The target is a retrotransposon Copia-like N-terminal domain-containing protein from the water lily Nymphaea colorata. Its binding site is a mostly helical surface, where aromatic and aliphatic side chains from near both ends of the sequence lie beside a few polar ones.

Target sequence: MQVITLRLTKENYFLWSPAMTMGIAGRGRMAYIDGSNPEPARTSDVWHTWFLEDNQVKTWIVNSVSADIQPLILQKKTARDMWVVLEQMYGQKKTAIRTYQVMKTVYGIRQGNSSVAEYYGALGRA

The starting design was a 64-residue minibinder with two helices: SFNMPNFKSKREFALWFRKELREFKKELEKDLEEVKDEEEFSKWIKEMLKDVEEVLKEIDELLQ

Here is the predicted structure of the unmutated complex.
């Protein structure tokens, strides 16, 4: 049932989001998180199939977040709604990488040249 | 800003992401050696390494 084994925490969204996106896209369900396949009319002949597939993606998202985070998303109506709230709450890219760079500065450690660390570090200085 | 490179395919993104995470992992391992006496920072690095390694494993499986 799991798309990824990583559990979303408040510190690892920058890892969770791209990893989870790859897993969902690889299973052909990207449209349920990017907004391009919203809920159809309840009377539509595709509504039931949409509902089953949306609930599959919702289950994947719920199973990929830590227990502390689950209450934020369990009552959201759609997989898209769950995805958006997680992005709004944890999508500030500076949280984990900025923490790391501050700790490096405090302990006098030379900053790395990794593109992930460098990219997020540059965003944090703004 | 959050301006990720535009990728032509899911595979190109996965290869790029794997490369970036391998480089980040090396940085974390290096810094861990330098700060092993700092309990809070060392713990933070170890937890991040665990997460990075888990994602790298998933990317490798995707790319098989």

All structures and outcomes here were computed, and no measured affinity supports them. Each mutant was made from the best design so far and compared with it.

## Mutant 1: L62F

L62, near the end of the binder's second helix, rested against target M22. Changing it to phenylalanine gave a better predicted binder, and L62F was carried forward. F62 kept the M22 contact and also reached target G26. Glycine leaves room on a helix surface, which the larger ring probably filled. Elsewhere, binder W44 gained a hydrogen bond to target E11, while binder F17 lost contact with M22.

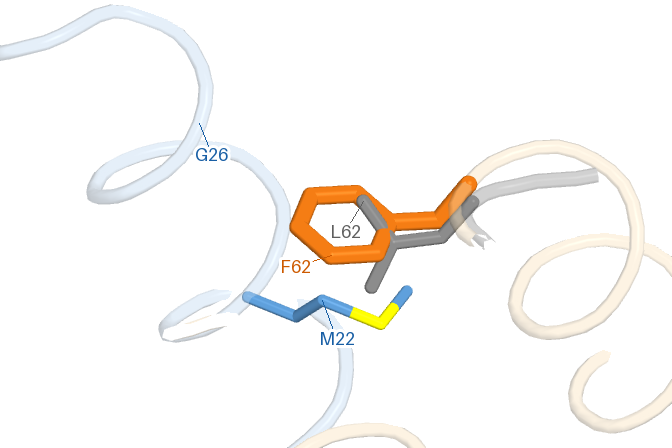
L62F beside target M22 and G26, with the old side chain in gray, the new one in orange and target residues in blue. These views use one predicted model apiece and draw its polar contacts as dashes; the text follows the consensus of the predictions, so the two can differ.

## Mutant 2: L21V+D51T

In the binder's first helix, L21 touched target L15; in the second, D51 lay against target L6. The double mutant was a better predicted binder, and both changes were kept. V21 only grazed target L15, and T51 brushed target L6 and L15. Binder F13 gained contact with target T21, although some other contacts disappeared, including that of binder W44 with target A96. Removing a charge beside leucines may have helped, but neither change was tested alone.

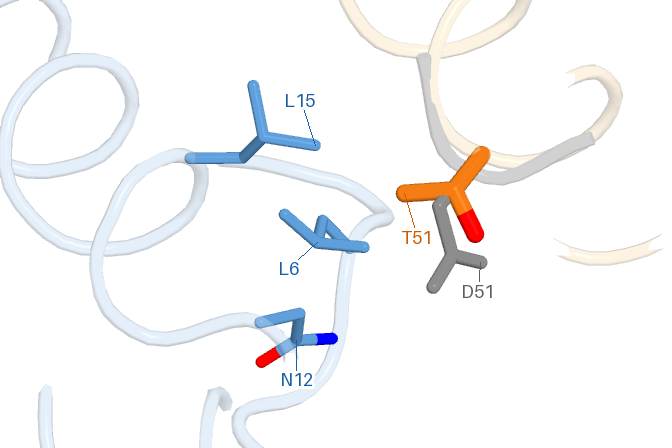
D51T with target L6, N12 and L15.

## Mutant 3: K10A

K10, in the binder's first helix, leaned on target A25. With alanine there, the design was a better predicted binder, so K10A joined the earlier changes. A10 still met A25, and binder W44 regained target A96. A methyl group apparently sufficed for this small nonpolar contact, without lysine's flexibility and charge.

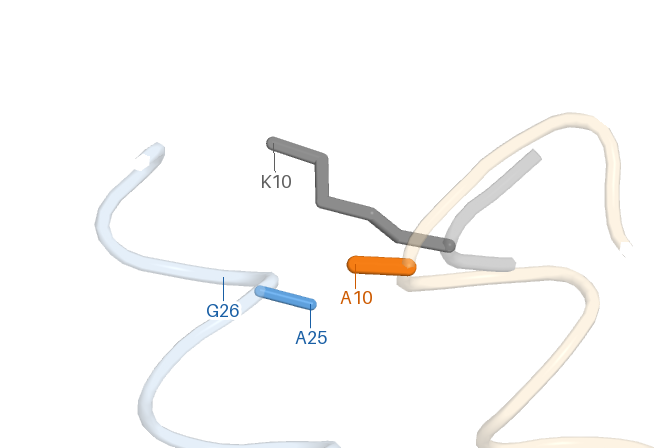
K10A with target A25 and G26.

## Mutant 4: F24L+W44I

Binder F24, in the first helix, contacted target F14, I97 and Y100, while binder W44, in the second, covered target A96, T99, Y100 and M103. This mutant was a far poorer predicted binder and was dropped. L24 retained only target F14, I44 made no lasting contact, and the binder shifted. The smaller side chains probably could not cover the surface that the rings had, though the loss cannot be divided between the changes.

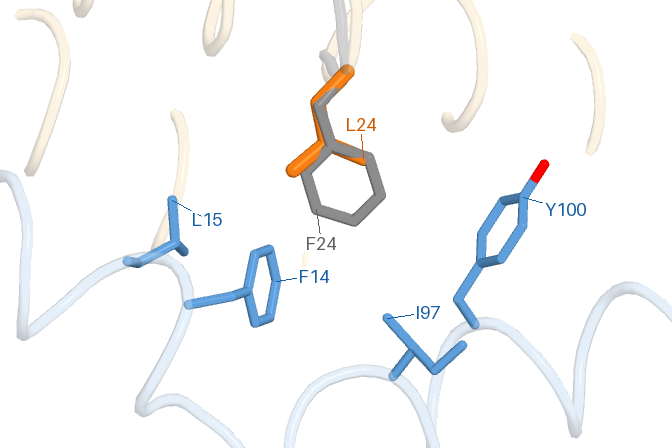
F24L with target F14, L15, I97 and Y100.

## Mutant 5: V35D

V35, in the loop between the binder's helices, made only glancing contact with target Y107. Aspartate made the design a poorer predicted binder, and valine stayed. D35 had no stable partner on the target, the binder shifted, and its E27 lost contact with target Y100 and a salt bridge to target K104. A new charge in an already acidic stretch may have disturbed the loop.

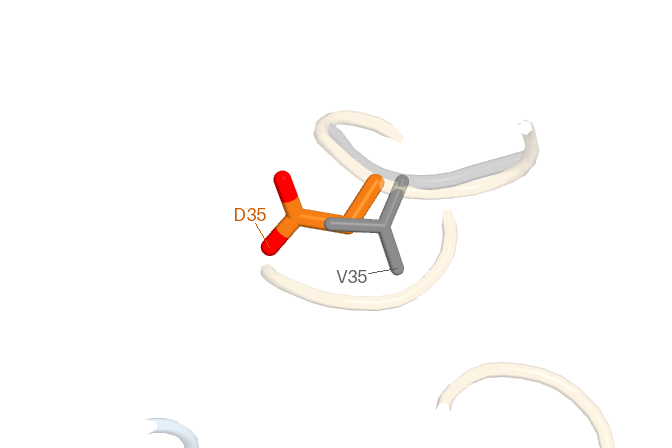
V35D, with the old binder laid onto the new pose and no target residue near enough to draw.

## Mutant 6: F17Y+F62I

F17, in the binder's first helix, sat against target P18 and A19, and binder F62 against target M22 and G26. Together the changes produced a far poorer predicted binder, and neither was kept. The mutant could not be placed reliably on the target, so no new contacts explain the result. Burying a hydroxyl at position 17 or losing the ring at 62 could each have contributed.

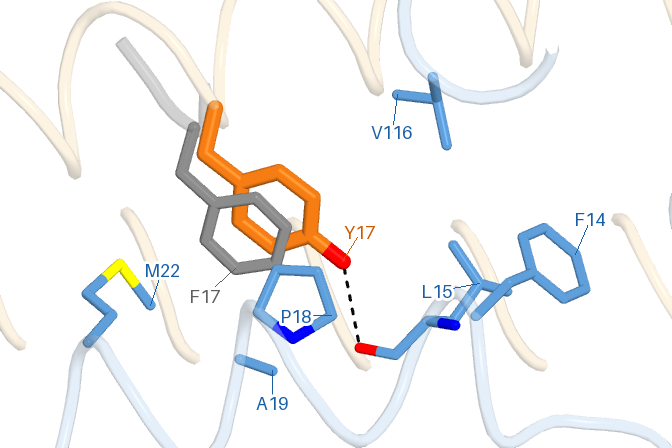
F17Y with target F14, L15, P18, A19, M22 and V116.

## Mutant 7: M48V

M48 extended from the binder's second helix to target F14. The valine mutant was a far poorer predicted binder and was set aside. V48 had no consistent target contact, and the binder adopted a different pose. Valine is short, branched and less suited to helices, so it probably could not stand in for methionine's long, flexible chain.

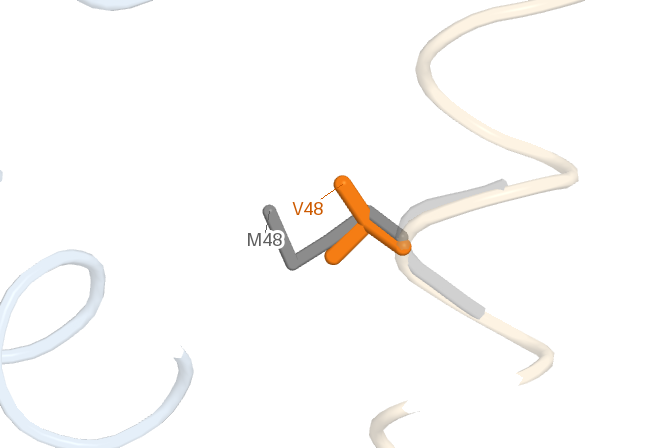
M48V, with the old binder superimposed on the new pose and no target residue within drawing range.

## Mutant 8: F17W

Binder F17, the neighbor of target P18 and A19, was enlarged to tryptophan. The result was a far poorer predicted binder, so phenylalanine remained. W17 touched target L15, P18 and V116. Binder E20 gained a hydrogen bond to target S115, while binder E27 left target Y100 for G112. The site seems to fit phenylalanine closely, and the bulkier ring may have nudged the first helix out of place. New contacts alone did not mean a better design.

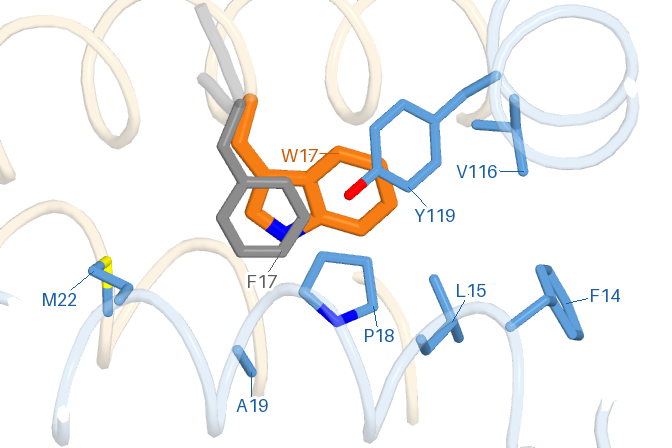
F17W among target residues including L15, P18, A19 and V116.

## Mutant 9: M48H

Histidine replaced binder M48, which had rested on target F14. This design was a poorer predicted binder and was not retained. H48 only skimmed target E11, F14 and A96, although binder T51 settled against target L15. Like valine, the more polar histidine probably failed to supply a long, nonpolar partner for F14.

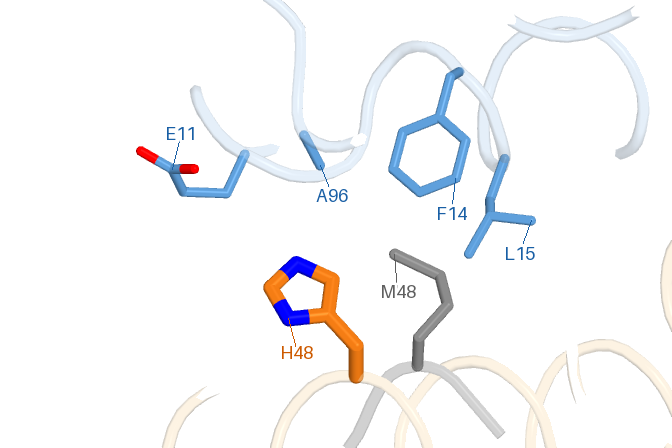
M48H with target E11, F14, L15 and A96.

## Mutant 10: L28Y

L28, in the binder's first helix, lay against target Y100. Tyrosine here yielded a far poorer predicted binder, and the best design so far stood. The modelled complex was too uncertain to assign contacts. One possibility is that a larger, hydroxyl-bearing ring did not fit among the binder side chains already surrounding Y100.

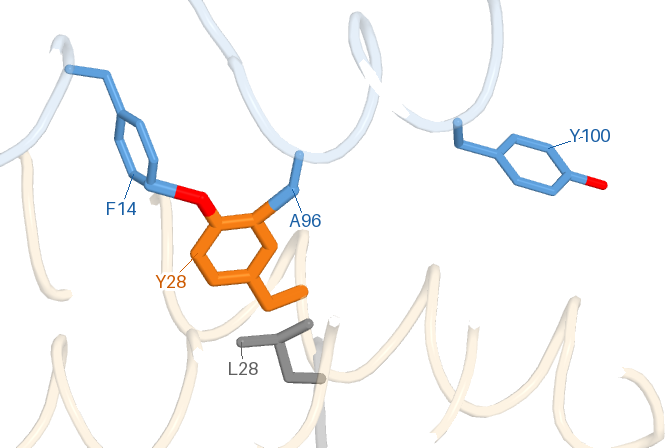
L28Y with target F14, A96 and Y100.

## Mutant 11: F62D

Binder F62, which covered target M22 and G26, became aspartate. A far poorer predicted binder resulted, and the change was discarded. No dependable binding arrangement emerged. A short, charged side chain is costly to bury and probably suited this nonpolar patch much less than leucine or phenylalanine did.

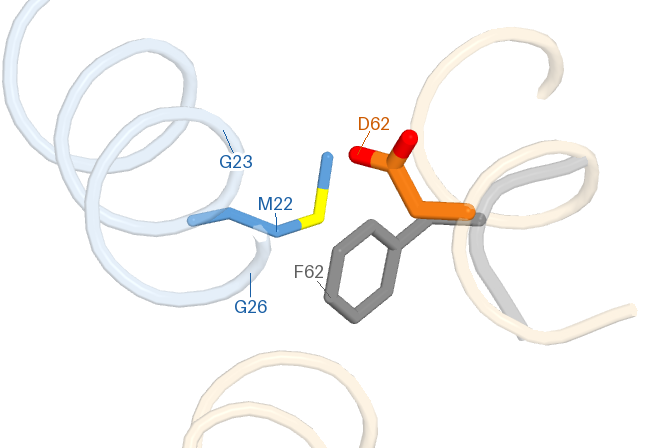
F62D, with the mutant laid onto the earlier design's pose beside target M22, G23 and G26.

## Mutant 12: I45W

I45, in the binder's second helix, also touched target Y100. With tryptophan in its place, the design was a far poorer predicted binder, so isoleucine was retained. The binder sat differently, with W45 against target Y119 and Y120. The large ring probably had too little room beside Y100 in the original arrangement.

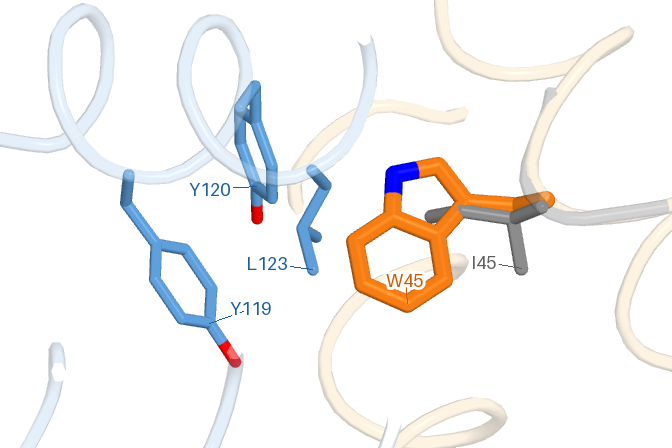
I45W with target Y119, Y120 and L123, the old binder laid onto the new pose.

## Mutant 13: N3H

N3, in the binder's opening loop, lightly brushed target D34. The histidine mutant was neither a clearly better nor a clearly poorer predicted binder, and it was not carried forward. H3 made no persistent target contact, suggesting that this peripheral position contributed little with either residue.

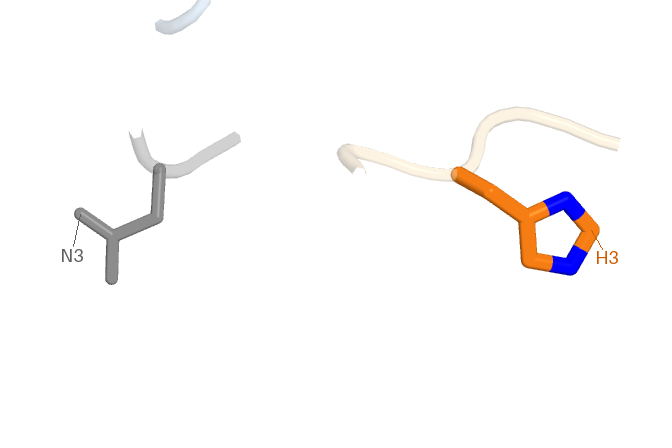
N3H, with the old binder overlaid on the new pose and no target residue close enough to show.

## Mutant 14: F17K+E38D

Binder F17 met target P18 and A19, while E38, in the binder's connecting loop, lay against target Y107. This pair of changes made a far poorer predicted binder and was dropped. Its position on the target could not be established. Lysine put a charge at a nonpolar contact, and the shorter aspartate may have fallen short of Y107, but their effects cannot be separated.

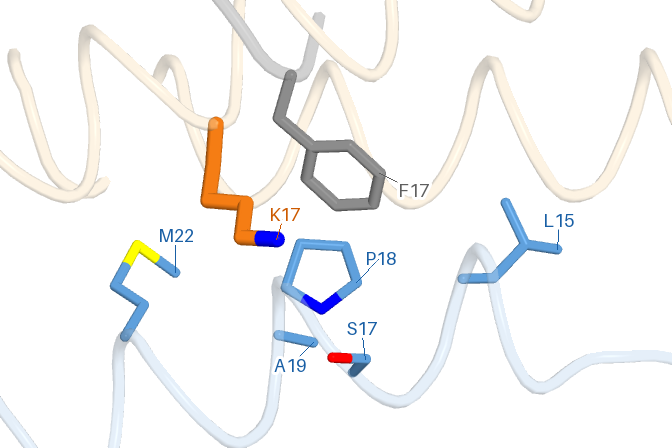
F17K with target L15, S17, P18, A19 and M22.

## Mutant 15: V52I

V52, in the binder's second helix, just reached target L15. Isoleucine gave a comparable predicted binder, leaving the best design so far in place. I52 touched L15 just as lightly, and binder E27 lost a backbone hydrogen bond to target Y100. The extra carbon apparently added little useful contact.

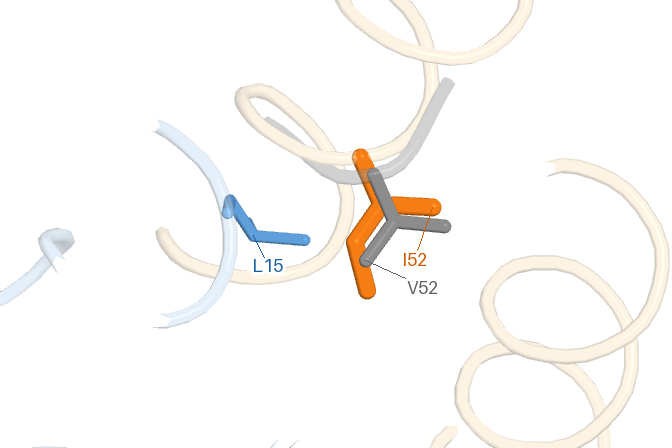
V52I with target L15.

## Mutant 16: W44K

Binder W44, spread over target A96, T99, Y100 and M103, was changed to lysine. The mutant was a far poorer predicted binder, and tryptophan stayed. The binder took up another pose, with K44 against target Y120. Lysine, like isoleucine, lacks a broad, flat ring, and this single change suggests that the ring helped hold the binder in place.

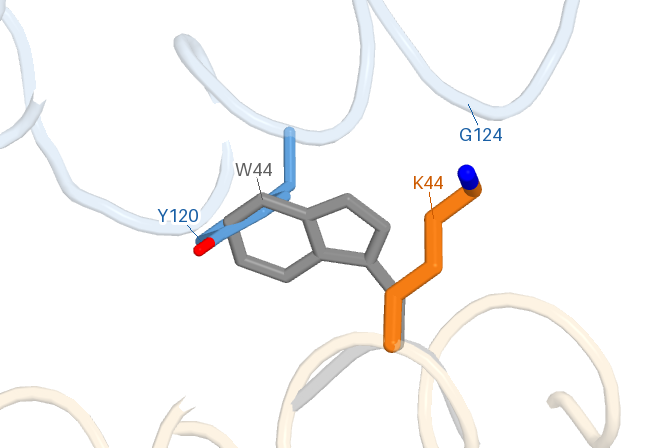
W44K with target Y120 and G124, the old binder laid onto the new pose.

## What the predictions favor

The best design overall was mutant 3, carrying K10A+L21V+D51T+L62F. It was a far better predicted binder than the start, and its interface was modelled with confidence.

Final sequence: SFNMPNFKSAREFALWFRKEVREFKKELEKDLEEVKDEEEFSKWIKEMLKTVEEVLKEIDEFLQ

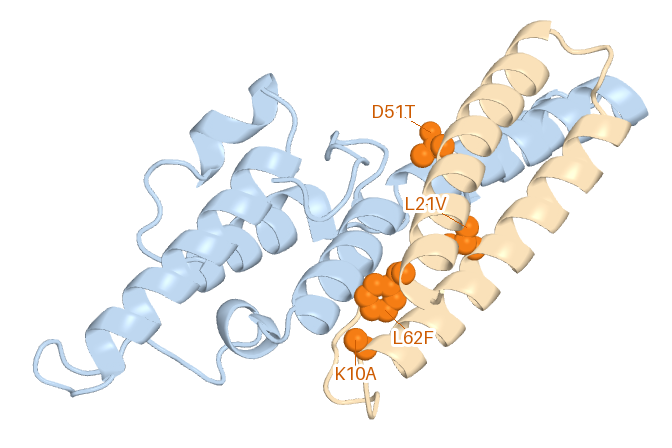
The whole final complex, with the target in pale blue, the binder in pale orange and the side chains that differ from the start as orange spheres.

The predictions favor a binder that surrounds target Y100 and its neighbors with closely fitted hydrophobic side chains: a broad aromatic ring at binder position 44, probably another at 24, and medium aliphatic residues at 28 and 45. Position 48 did best with methionine reaching target F14. Binder F41 also lined this area, and binder E27 and D31 formed salt bridges with target K104, though these positions were never varied.

Along the target helix from P18 to G26, the predictions favor phenylalanine at binder positions 17 and 62 and a small alanine at 10. Binder F13 and I59 added nonpolar contact there, and binder E58 hydrogen-bonded to target T5, all likewise untested. Near target L15, the small, uncharged binder residues V21 and T51 were favored as a pair, while positions 3 and 52 tolerated the changes tried.

The predictions argue against a charge in place of binder W44, F62 or V35, against larger rings at 17, 28 or 45, and against a short or polar residue at 48. At this site, they favor nonpolar side chains sized to the space available.